Tuning a minibinder against ribosome hibernation promoting factor

The starting design was an 82-residue minibinder that laid two helices against ribosome hibernation promoting factor from Verrucomicrobiota.

Target sequence: MPNNSSPSAADRLIVRGIHLELTDALRTAVTDKTARLFRHEEHIVRLRIDLEHDKTQDVNHRFLAKAQIEIRGPDLIASVASDDAYKCIDLVVDKLDGLLRKRHSHHKEKVHHPRGVELTDEIPKVS

Starting design: GEEARRRRKAAINRRYDETFAPFRAIPNALTELDFTVAELPLSAGEEGFRREARRRIARAEQELNAFADEVDDIFLDLLALD

Folding the sequences together gives this model.
Amino acid sequence: MPNNSSPSAADRLIVRGIHLELTDALRTAVTDKTARLFRHEEHIVRLRIDLEHDKTQDVNHRFLAKAQIEIRGPDLIASVASDDAYKCIDLVVDKLDGLLRKRHSHHKEKVHHPRGVELTDEIPKVS
Amino acid sequence: GEEARRRRKAAINRRYDETFAPFRAIPNALTELDFTVAELPLSAGEEGFRREARRRIARAEQELNAFADEVDDIFLDLLALD
Repeated sequence: MPNNSSPSAADRLIVRGIHLELTDALRTAVTDKTARLFRHEEHIVRLRIDLEHDKTQDVNHRFLAKAQIEIRGPDLIASVASDDAYKCIDLVVDKLDGLLRKRHSHHKEKVHHPRGVELTDEIPKVS
Repeated sequence: GEEARRRRKAAINRRYDETFAPFRAIPNALTELDFTVAELPLSAGEEGFRREARRRIARAEQELNAFADEVDDIFLDLLALD
């Protein structure tokens, strides 16, 4: 366990480049653009983003972003491709935000049924 | 009764967390393998091998994600009882 008393959003974000230099500008852009994910879901354990430049692809697939959110339950995973690294970040964040909303809505509906029909348990047993 | 239902839901939640805690190791390993394959210093003639390997890894990740989602749904359905 790290010695920090509480991990910040910055401590929970891991960014890697594949054939792509992670300049200060690009790192700042990732941090700024992912901030809303952490605001929308405080229980994110970790967010991993791999940014790739692949010159062997056509122009519309030269940049790829693969993102993974570690959260209670299954991980949330998204991948996008674009002609621009910054656009890739925007696109993958939008996709992750949609996945988080879907996960939250799905879990809220199934686990928290405060007004749904509640099946009555068996008659109280001898305990 | 209400206490028995609370104990059942607590047990299901414990099993849920126990189930997914070790599960993360395999998706993480596949992500690291994909990273390794993407960075391999392959020749132009070997790019087909890289693309196919990465396609197989992506398929494995997709299948694991679908499996995890199904397990998640089972636990959520169990938690919705009562």

The binder's first helix reached from the target's loop at Arg72, Gly73 and Pro74 to the strand carrying Arg16 and Ile18. Its second helix paired with the target's Glu52 and Lys66, passed over Pro74 and met the target helix bearing His106, His107 and Lys110.

Every structure and binding outcome here was predicted by computer, and none was measured. Each design was made from the best one so far, called the parent, and compared with it. Substitutions always refer to binder residues.

1. Phe20Tyr + Ala38Leu changed two first-helix residues: Phe20 rested on the target's Gly73 and Pro74, and Ala38 on its Ile18. The design was predicted to bind far worse. It could not be placed reliably on the target, so no new contacts could be read. Either larger side chain may have crowded the interface.

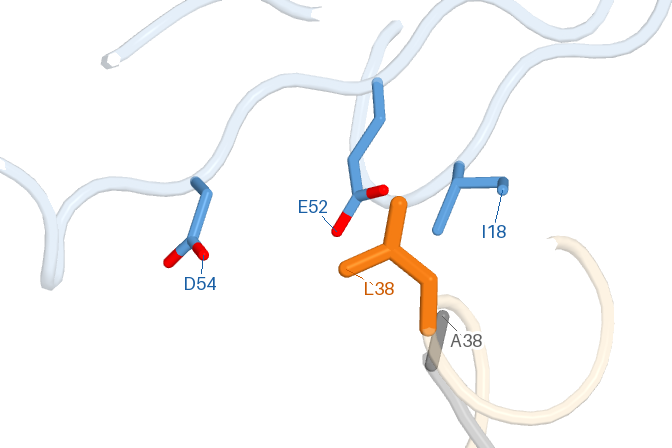
Ala38Leu overlaid on the parent's pose, with the old side chain in gray, the new one in orange and target Ile18, Glu52 and Asp54 in blue. Each close-up shows one of several predicted models, with close polar atoms joined by dashes; the discussion ignores those that don't recur across predictions.

2. Asp72His replaced a second-helix acid that touched the target's Pro74 and hydrogen-bonded to its His107. Predicted binding was essentially unchanged, and the parent stayed. Histidine kept the Pro74 contact and traded the hydrogen bond for contact with target Arg103, perhaps an even exchange.

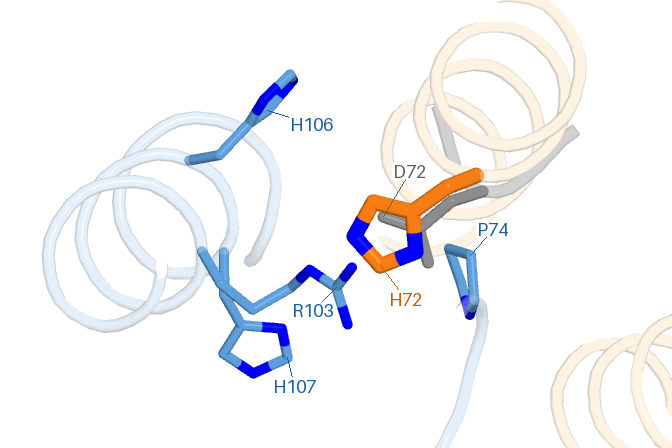
Asp72His beside target Pro74, Arg103, His106 and His107.

3. Asp17Tyr + Glu61Asp altered a salt bridge on each helix, from Asp17 to target Arg72 and from Glu61 to target Lys66. The modelled interaction got weaker. Asp61 still reached the lysine, while Tyr17 lay against target Arg72 and Gly73 without a charge to offer. Binder Asn13 and Tyr16 also lost hold of that arginine, which may have outweighed gains elsewhere.

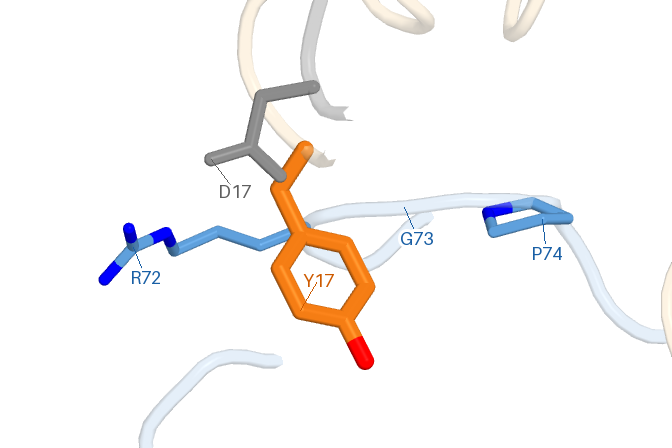
Asp17Tyr with target Arg72, Gly73 and Pro74.

4. Ala66Asp put an acid at a second-helix position that had no lasting contact with the target. This was expected to enhance affinity greatly, and the design became the parent. Asp66 made no lasting contact either, so the contacts do not explain the gain.

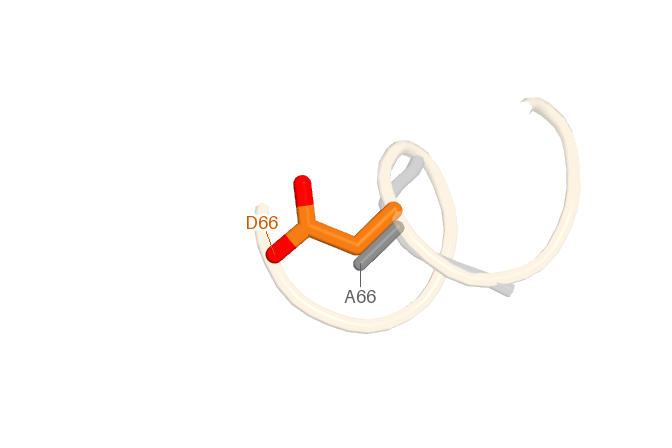
Ala66Asp, with no target residue near enough to show.

5. Phe20Ile + Asp73Glu replaced the ring lying on target Gly73 and Pro74 and lengthened a second-helix acid hydrogen-bonded to target His106. Predicted binding fell sharply, and no dependable arrangement of the complex emerged. Branched isoleucine may fit the loop less well than a flat ring, although the two substitutions were not separated.

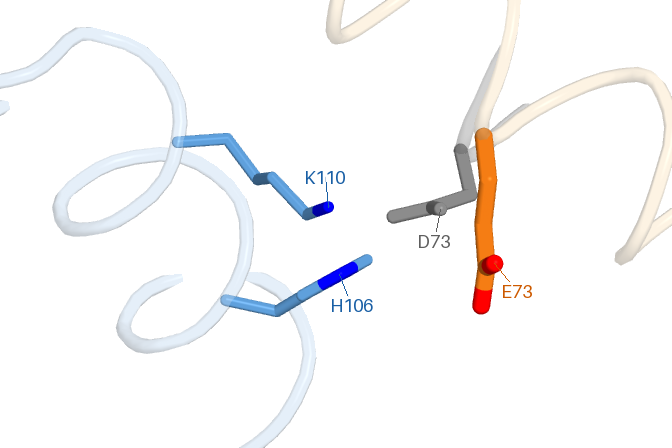
Asp73Glu overlaid on the parent's pose near target His106 and Lys110.

6. Phe35Arg + Asp73Trp changed the first-helix ring covering target Arg16 and Ile18, along with the acid bonded to target His106. The modelled interaction became much weaker. Arg35 touched target Ile18 and formed a salt bridge with Glu52, and Trp73 kept a hydrogen bond to the histidine. However, the binder shifted and its Leu76 left target Lys110, suggesting that the new contacts came at a cost to the overall fit.

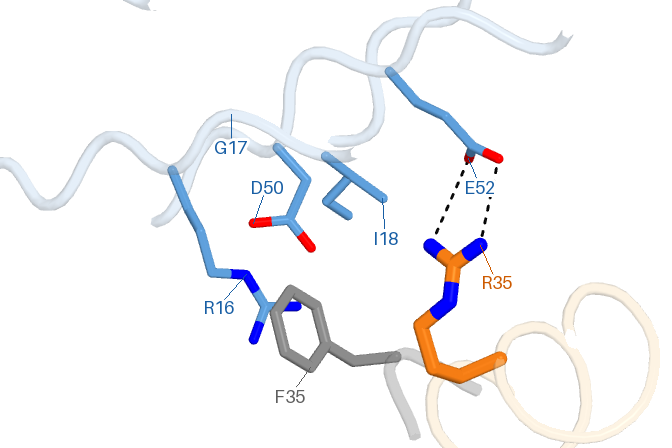
Phe35Arg among target Arg16, Ile18, Asp50 and Glu52.

7. Thr31Val + Ala80Val changed two lightly engaged residues. Thr31, in the first helix, now only grazed target Arg16, Asp50, Lys66 and Gln68, while Ala80, near the binder's end, brushed target Lys110. The pair was expected to reduce affinity greatly. Val80 settled against target Val111 and Pro114, and Val31 remained loosely in touch. Losing a hydroxyl among polar neighbours is one possible cause.

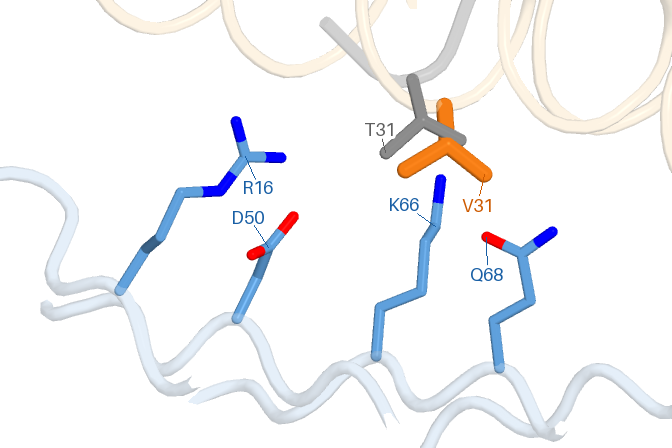
Thr31Val facing target Arg16, Asp50, Lys66 and Gln68.

8. Glu32Gln + Asp72Phe removed two acids: Glu32, in the first helix, paired with target Arg16, and Asp72 met target Pro74 and His107. The design was predicted to bind much worse. Gln32 only skimmed the arginine, and Phe72 lay on target Gly73 and Pro74 without the hydrogen bond. Since position 72 had tolerated histidine, the lost salt bridge is a plausible cause, though the bulky ring could also have mattered.

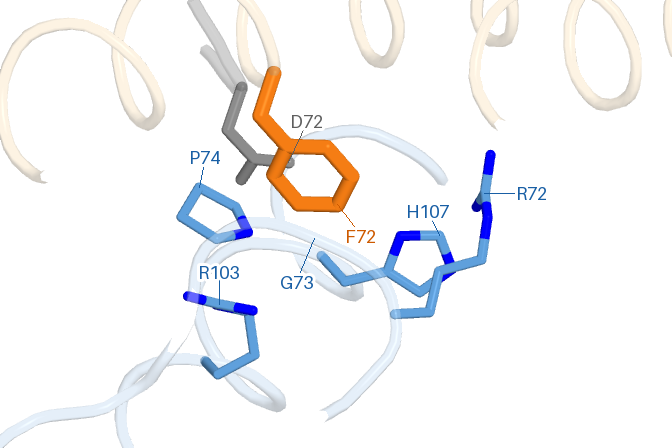
Asp72Phe near target Gly73, Pro74, Arg103 and His107.

9. Phe20Tyr, this time alone, added a hydroxyl to the ring on target Gly73 and Pro74. The modelled interaction got far weaker. Tyrosine touched the same residues, but binder Arg24 lost its hydrogen bond to the backbone of target Ile71. This spot seems to accommodate an extra polar atom poorly, which could also account for design 1.

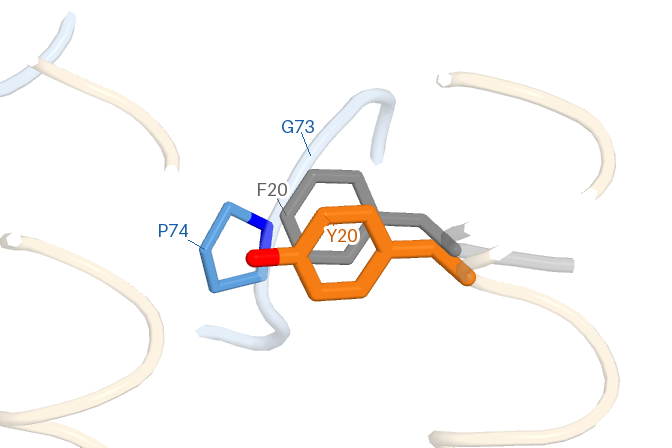
Phe20Tyr against target Gly73 and Pro74.

10. Asp17His + Phe20Pro changed both the acid paired with target Arg72 and the ring on the adjoining Gly73 and Pro74. A large drop in affinity was predicted, and the binder's position became uncertain. Proline lacks the backbone hydrogen that a helix needs, so it may have distorted the first helix as well as removing the ring.

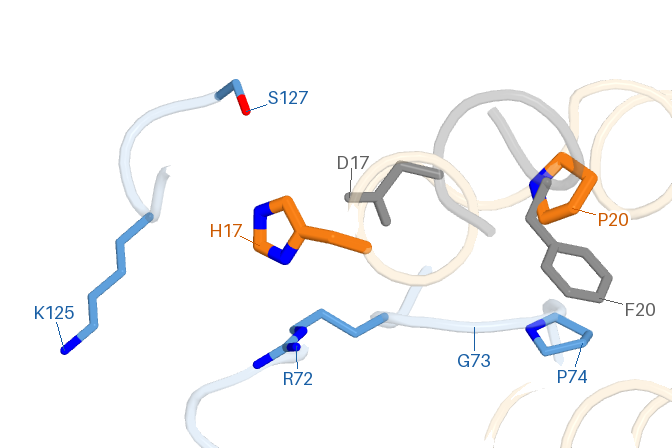
Asp17His + Phe20Pro with target Arg72, Gly73 and Pro74.

11. Glu32Asp + Leu76Gln shortened the partner of target Arg16 and put a polar group in place of the second-helix leucine against target His107 and Lys110. This design was predicted to bind far worse. Gln76 kept the same neighbours, but Asp32 had no steady partner and the binder moved. Negative charge at position 32 apparently needs glutamate's reach to make the salt bridge.

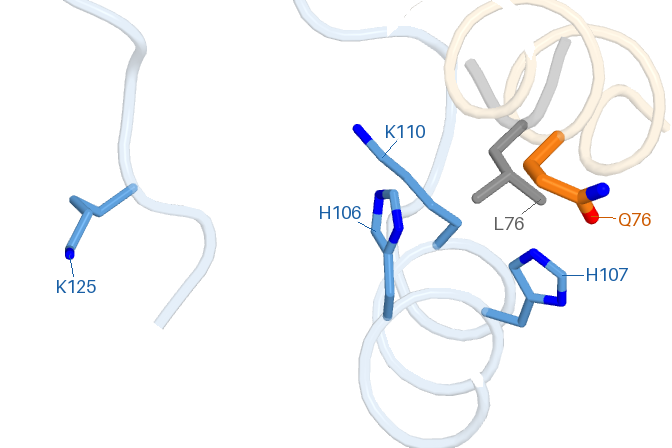
Leu76Gln beside target His106, His107 and Lys110.

12. Phe20Asn + Glu39Trp replaced the ring on target Gly73 and Pro74 and a first-helix acid that brushed target Gly17, Ile18 and His19. Computed binding weakened greatly. Asn20 hydrogen-bonded to the backbone of target Gly73, and Trp39 leaned on target Ile18 and His19. These additions probably could not make up for the missing phenyl ring.

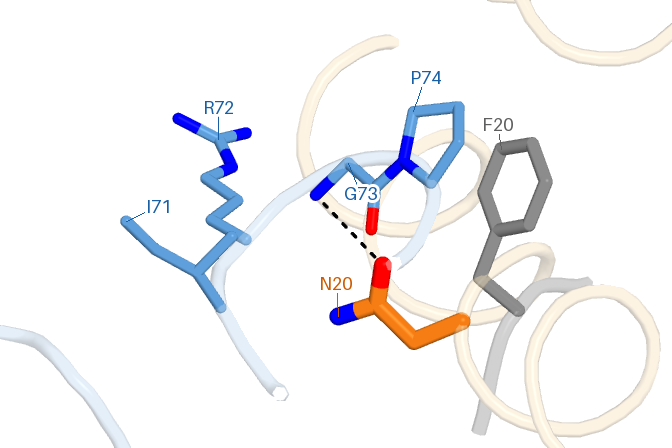
Phe20Asn at the target loop from Ile71 to Pro74.

13. Phe35Tyr + Glu39Asp modified the ring over target Arg16 and Ile18 and shortened the acid near target His19. The substitutions were expected to reduce affinity. Tyr35 kept its contacts and hydrogen-bonded to target Asp50, while Asp39 bonded to target His19. Yet the binder shifted and its Arg24 lost the backbone of target Ile71, so the new bonds may have pulled it from a better position.

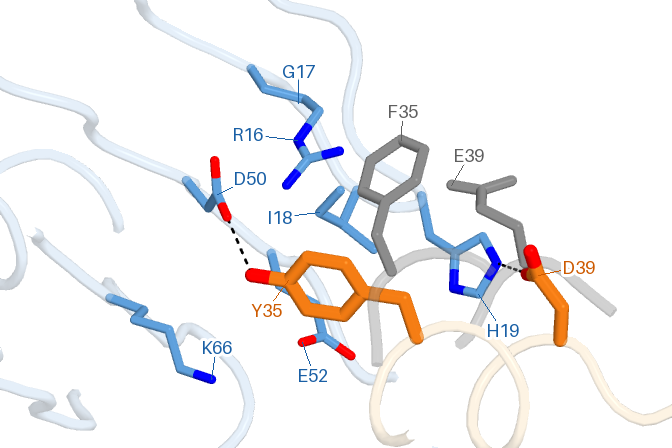
Phe35Tyr + Glu39Asp with target Arg16, Ile18, His19 and Asp50.

14. Glu61Thr + Ala80Lys removed the acid paired with target Lys66 and put a positive charge where alanine grazed target Lys110. The modelled interaction was much weaker, with no trustworthy placement of the binder. Both the loss of the salt bridge and repulsion between lysines are reasonable explanations.

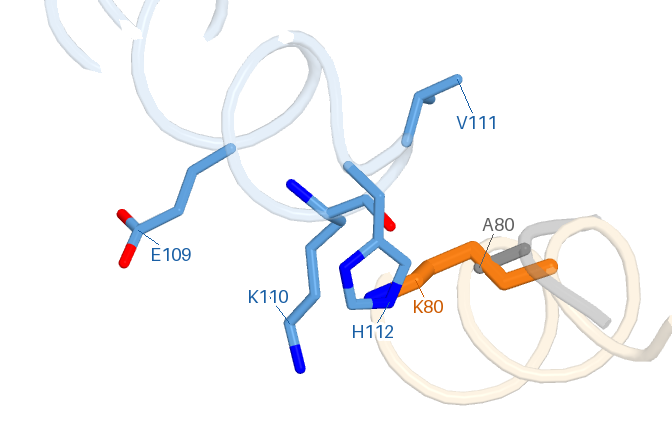
Ala80Lys overlaid on the parent's pose near target Glu109, Lys110, Val111 and His112.

15. Tyr16Trp + Glu32Lys enlarged a first-helix ring resting on target Arg72 and Gly73 and reversed the charge facing target Arg16. Binding was predicted to be far worse, and the complex was too uncertain to read contacts from. Lysine would likely repel the arginine, and tryptophan may have crowded the loop.

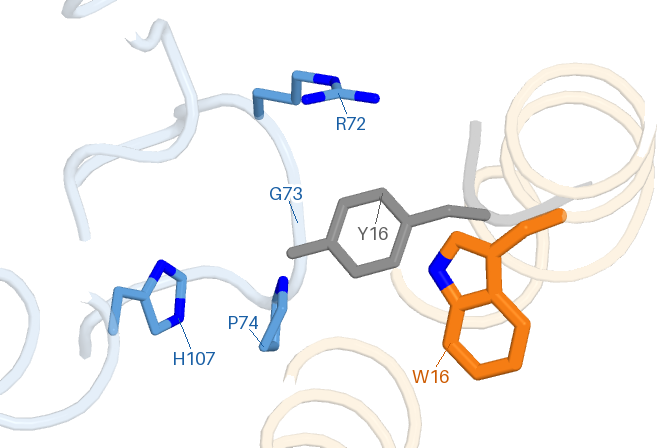
Tyr16Trp overlaid on the parent's pose by target Arg72, Gly73, Pro74 and His107.

16. Pro27Tyr + Asp69Phe added an aromatic ring to each helix. Pro27 had no regular partner, and Asp69 only skimmed target Pro74 and Arg103. The modelled interaction got stronger, and both substitutions were carried forward. Tyr27 lay against target Gln68 and Ile77, and Phe69 against target Pro74 and Leu76. Binder Asn65 also engaged target Ile77 and the Asp75 backbone, though binder Asp72 lost its hydrogen bond. Covering more nonpolar surface probably helped, but neither ring was tested alone.

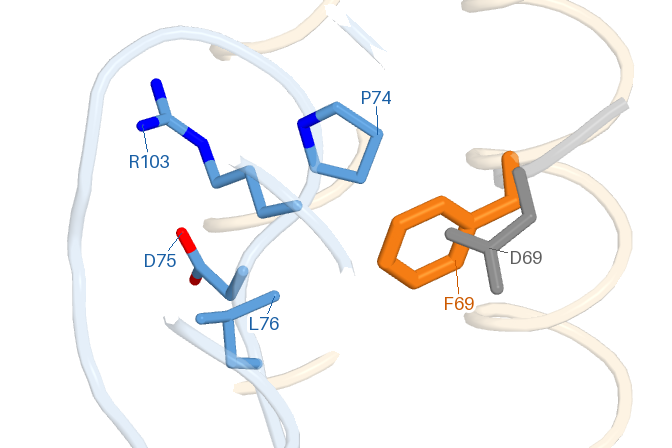
Asp69Phe with target Pro74, Asp75, Leu76 and Arg103.

17. Arg24Lys exchanged a first-helix residue that touched target Glu70, bonded to the Ile71 backbone and formed a salt bridge with Asp75. Predicted affinity stayed about level, so the parent was retained. Lysine preserved the salt bridge and bonded to the target backbone at Ile71 and Gly73, suggesting that either long, positive side chain can serve.

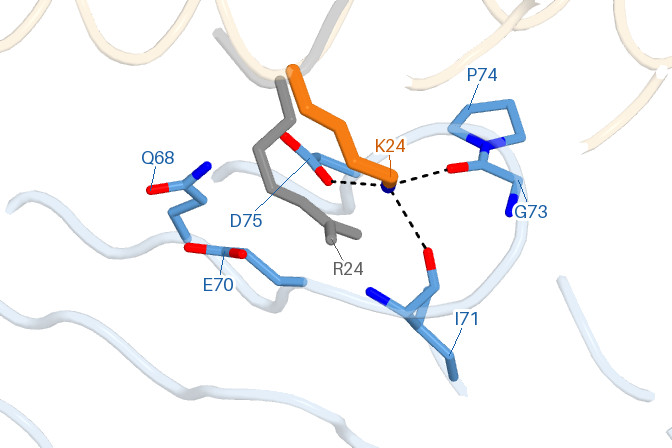
Arg24Lys near target Glu70, Ile71, Gly73 and Asp75.

18. Glu39His + Asp72Glu changed the acid brushing target Ile18 and His19 and lengthened the one that now touched only target Pro74. The design was predicted to bind better and became the parent. His39 sat against target Ile18, Glu72 restored the hydrogen bond to target His107, and binder Arg24 regained the backbone of target Gly73. The longer reach, the closer packing or both may have contributed.

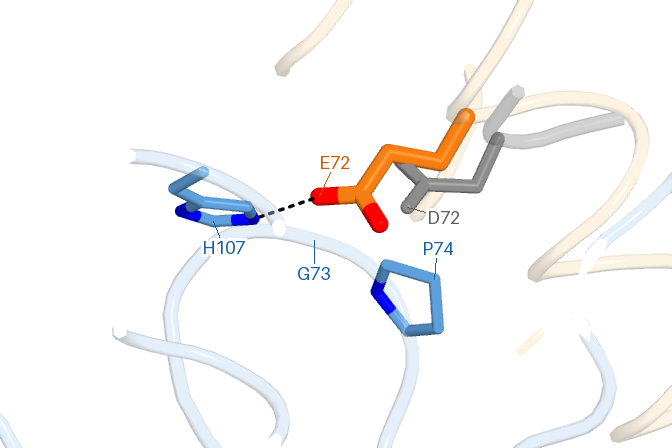
Asp72Glu beside target Gly73, Pro74 and His107.

Design 18 was the best overall. It carried Pro27Tyr + Glu39His + Ala66Asp + Asp69Phe + Asp72Glu and was predicted to bind far better than the starting design, with a confidently modelled interface.

Final design: GEEARRRRKAAINRRYDETFAPFRAIYNALTELDFTVAHLPLSAGEEGFRREARRRIARAEQELNDFAFEVEDIFLDLLALD

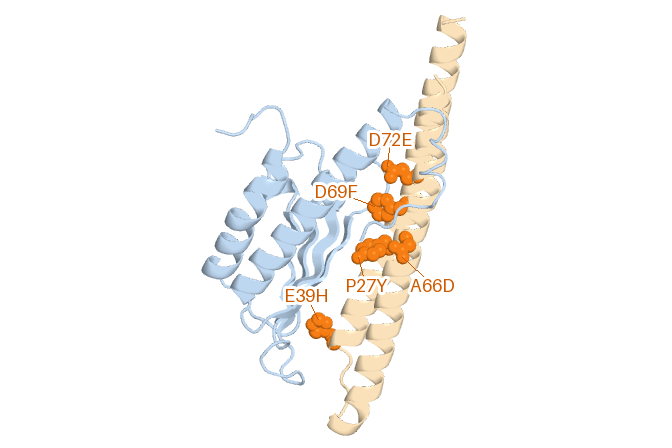
The final complex, with the target in pale blue, the binder in pale orange and the side chains changed from the start as orange spheres.

The predictions favor a binder that surrounds the target's Arg72 to Asp75 loop. On the binder, that means phenylalanine at 20, arginine or lysine at 24, and probably an acid at 17. Aromatic rings at 27 and 69, introduced together, extend the cover to target Ile77 and Leu76. Histidine at 39 and glutamate at 72 were likewise favored as a pair, while aspartate at 66 gave a large predicted gain for no evident reason.

Away from the loop, the predictions favor keeping binder Glu32 and Glu61 opposite target Arg16 and Lys66, Phe35 over target Ile18, and Leu76 against the target helix, though that evidence comes from paired substitutions. They argue against replacing binder Phe20, even with tyrosine, and against shortening, neutralizing or reversing the acid at 32. New polar contacts that come with a shift of the binder also deserve caution, since those designs were all predicted to bind worse.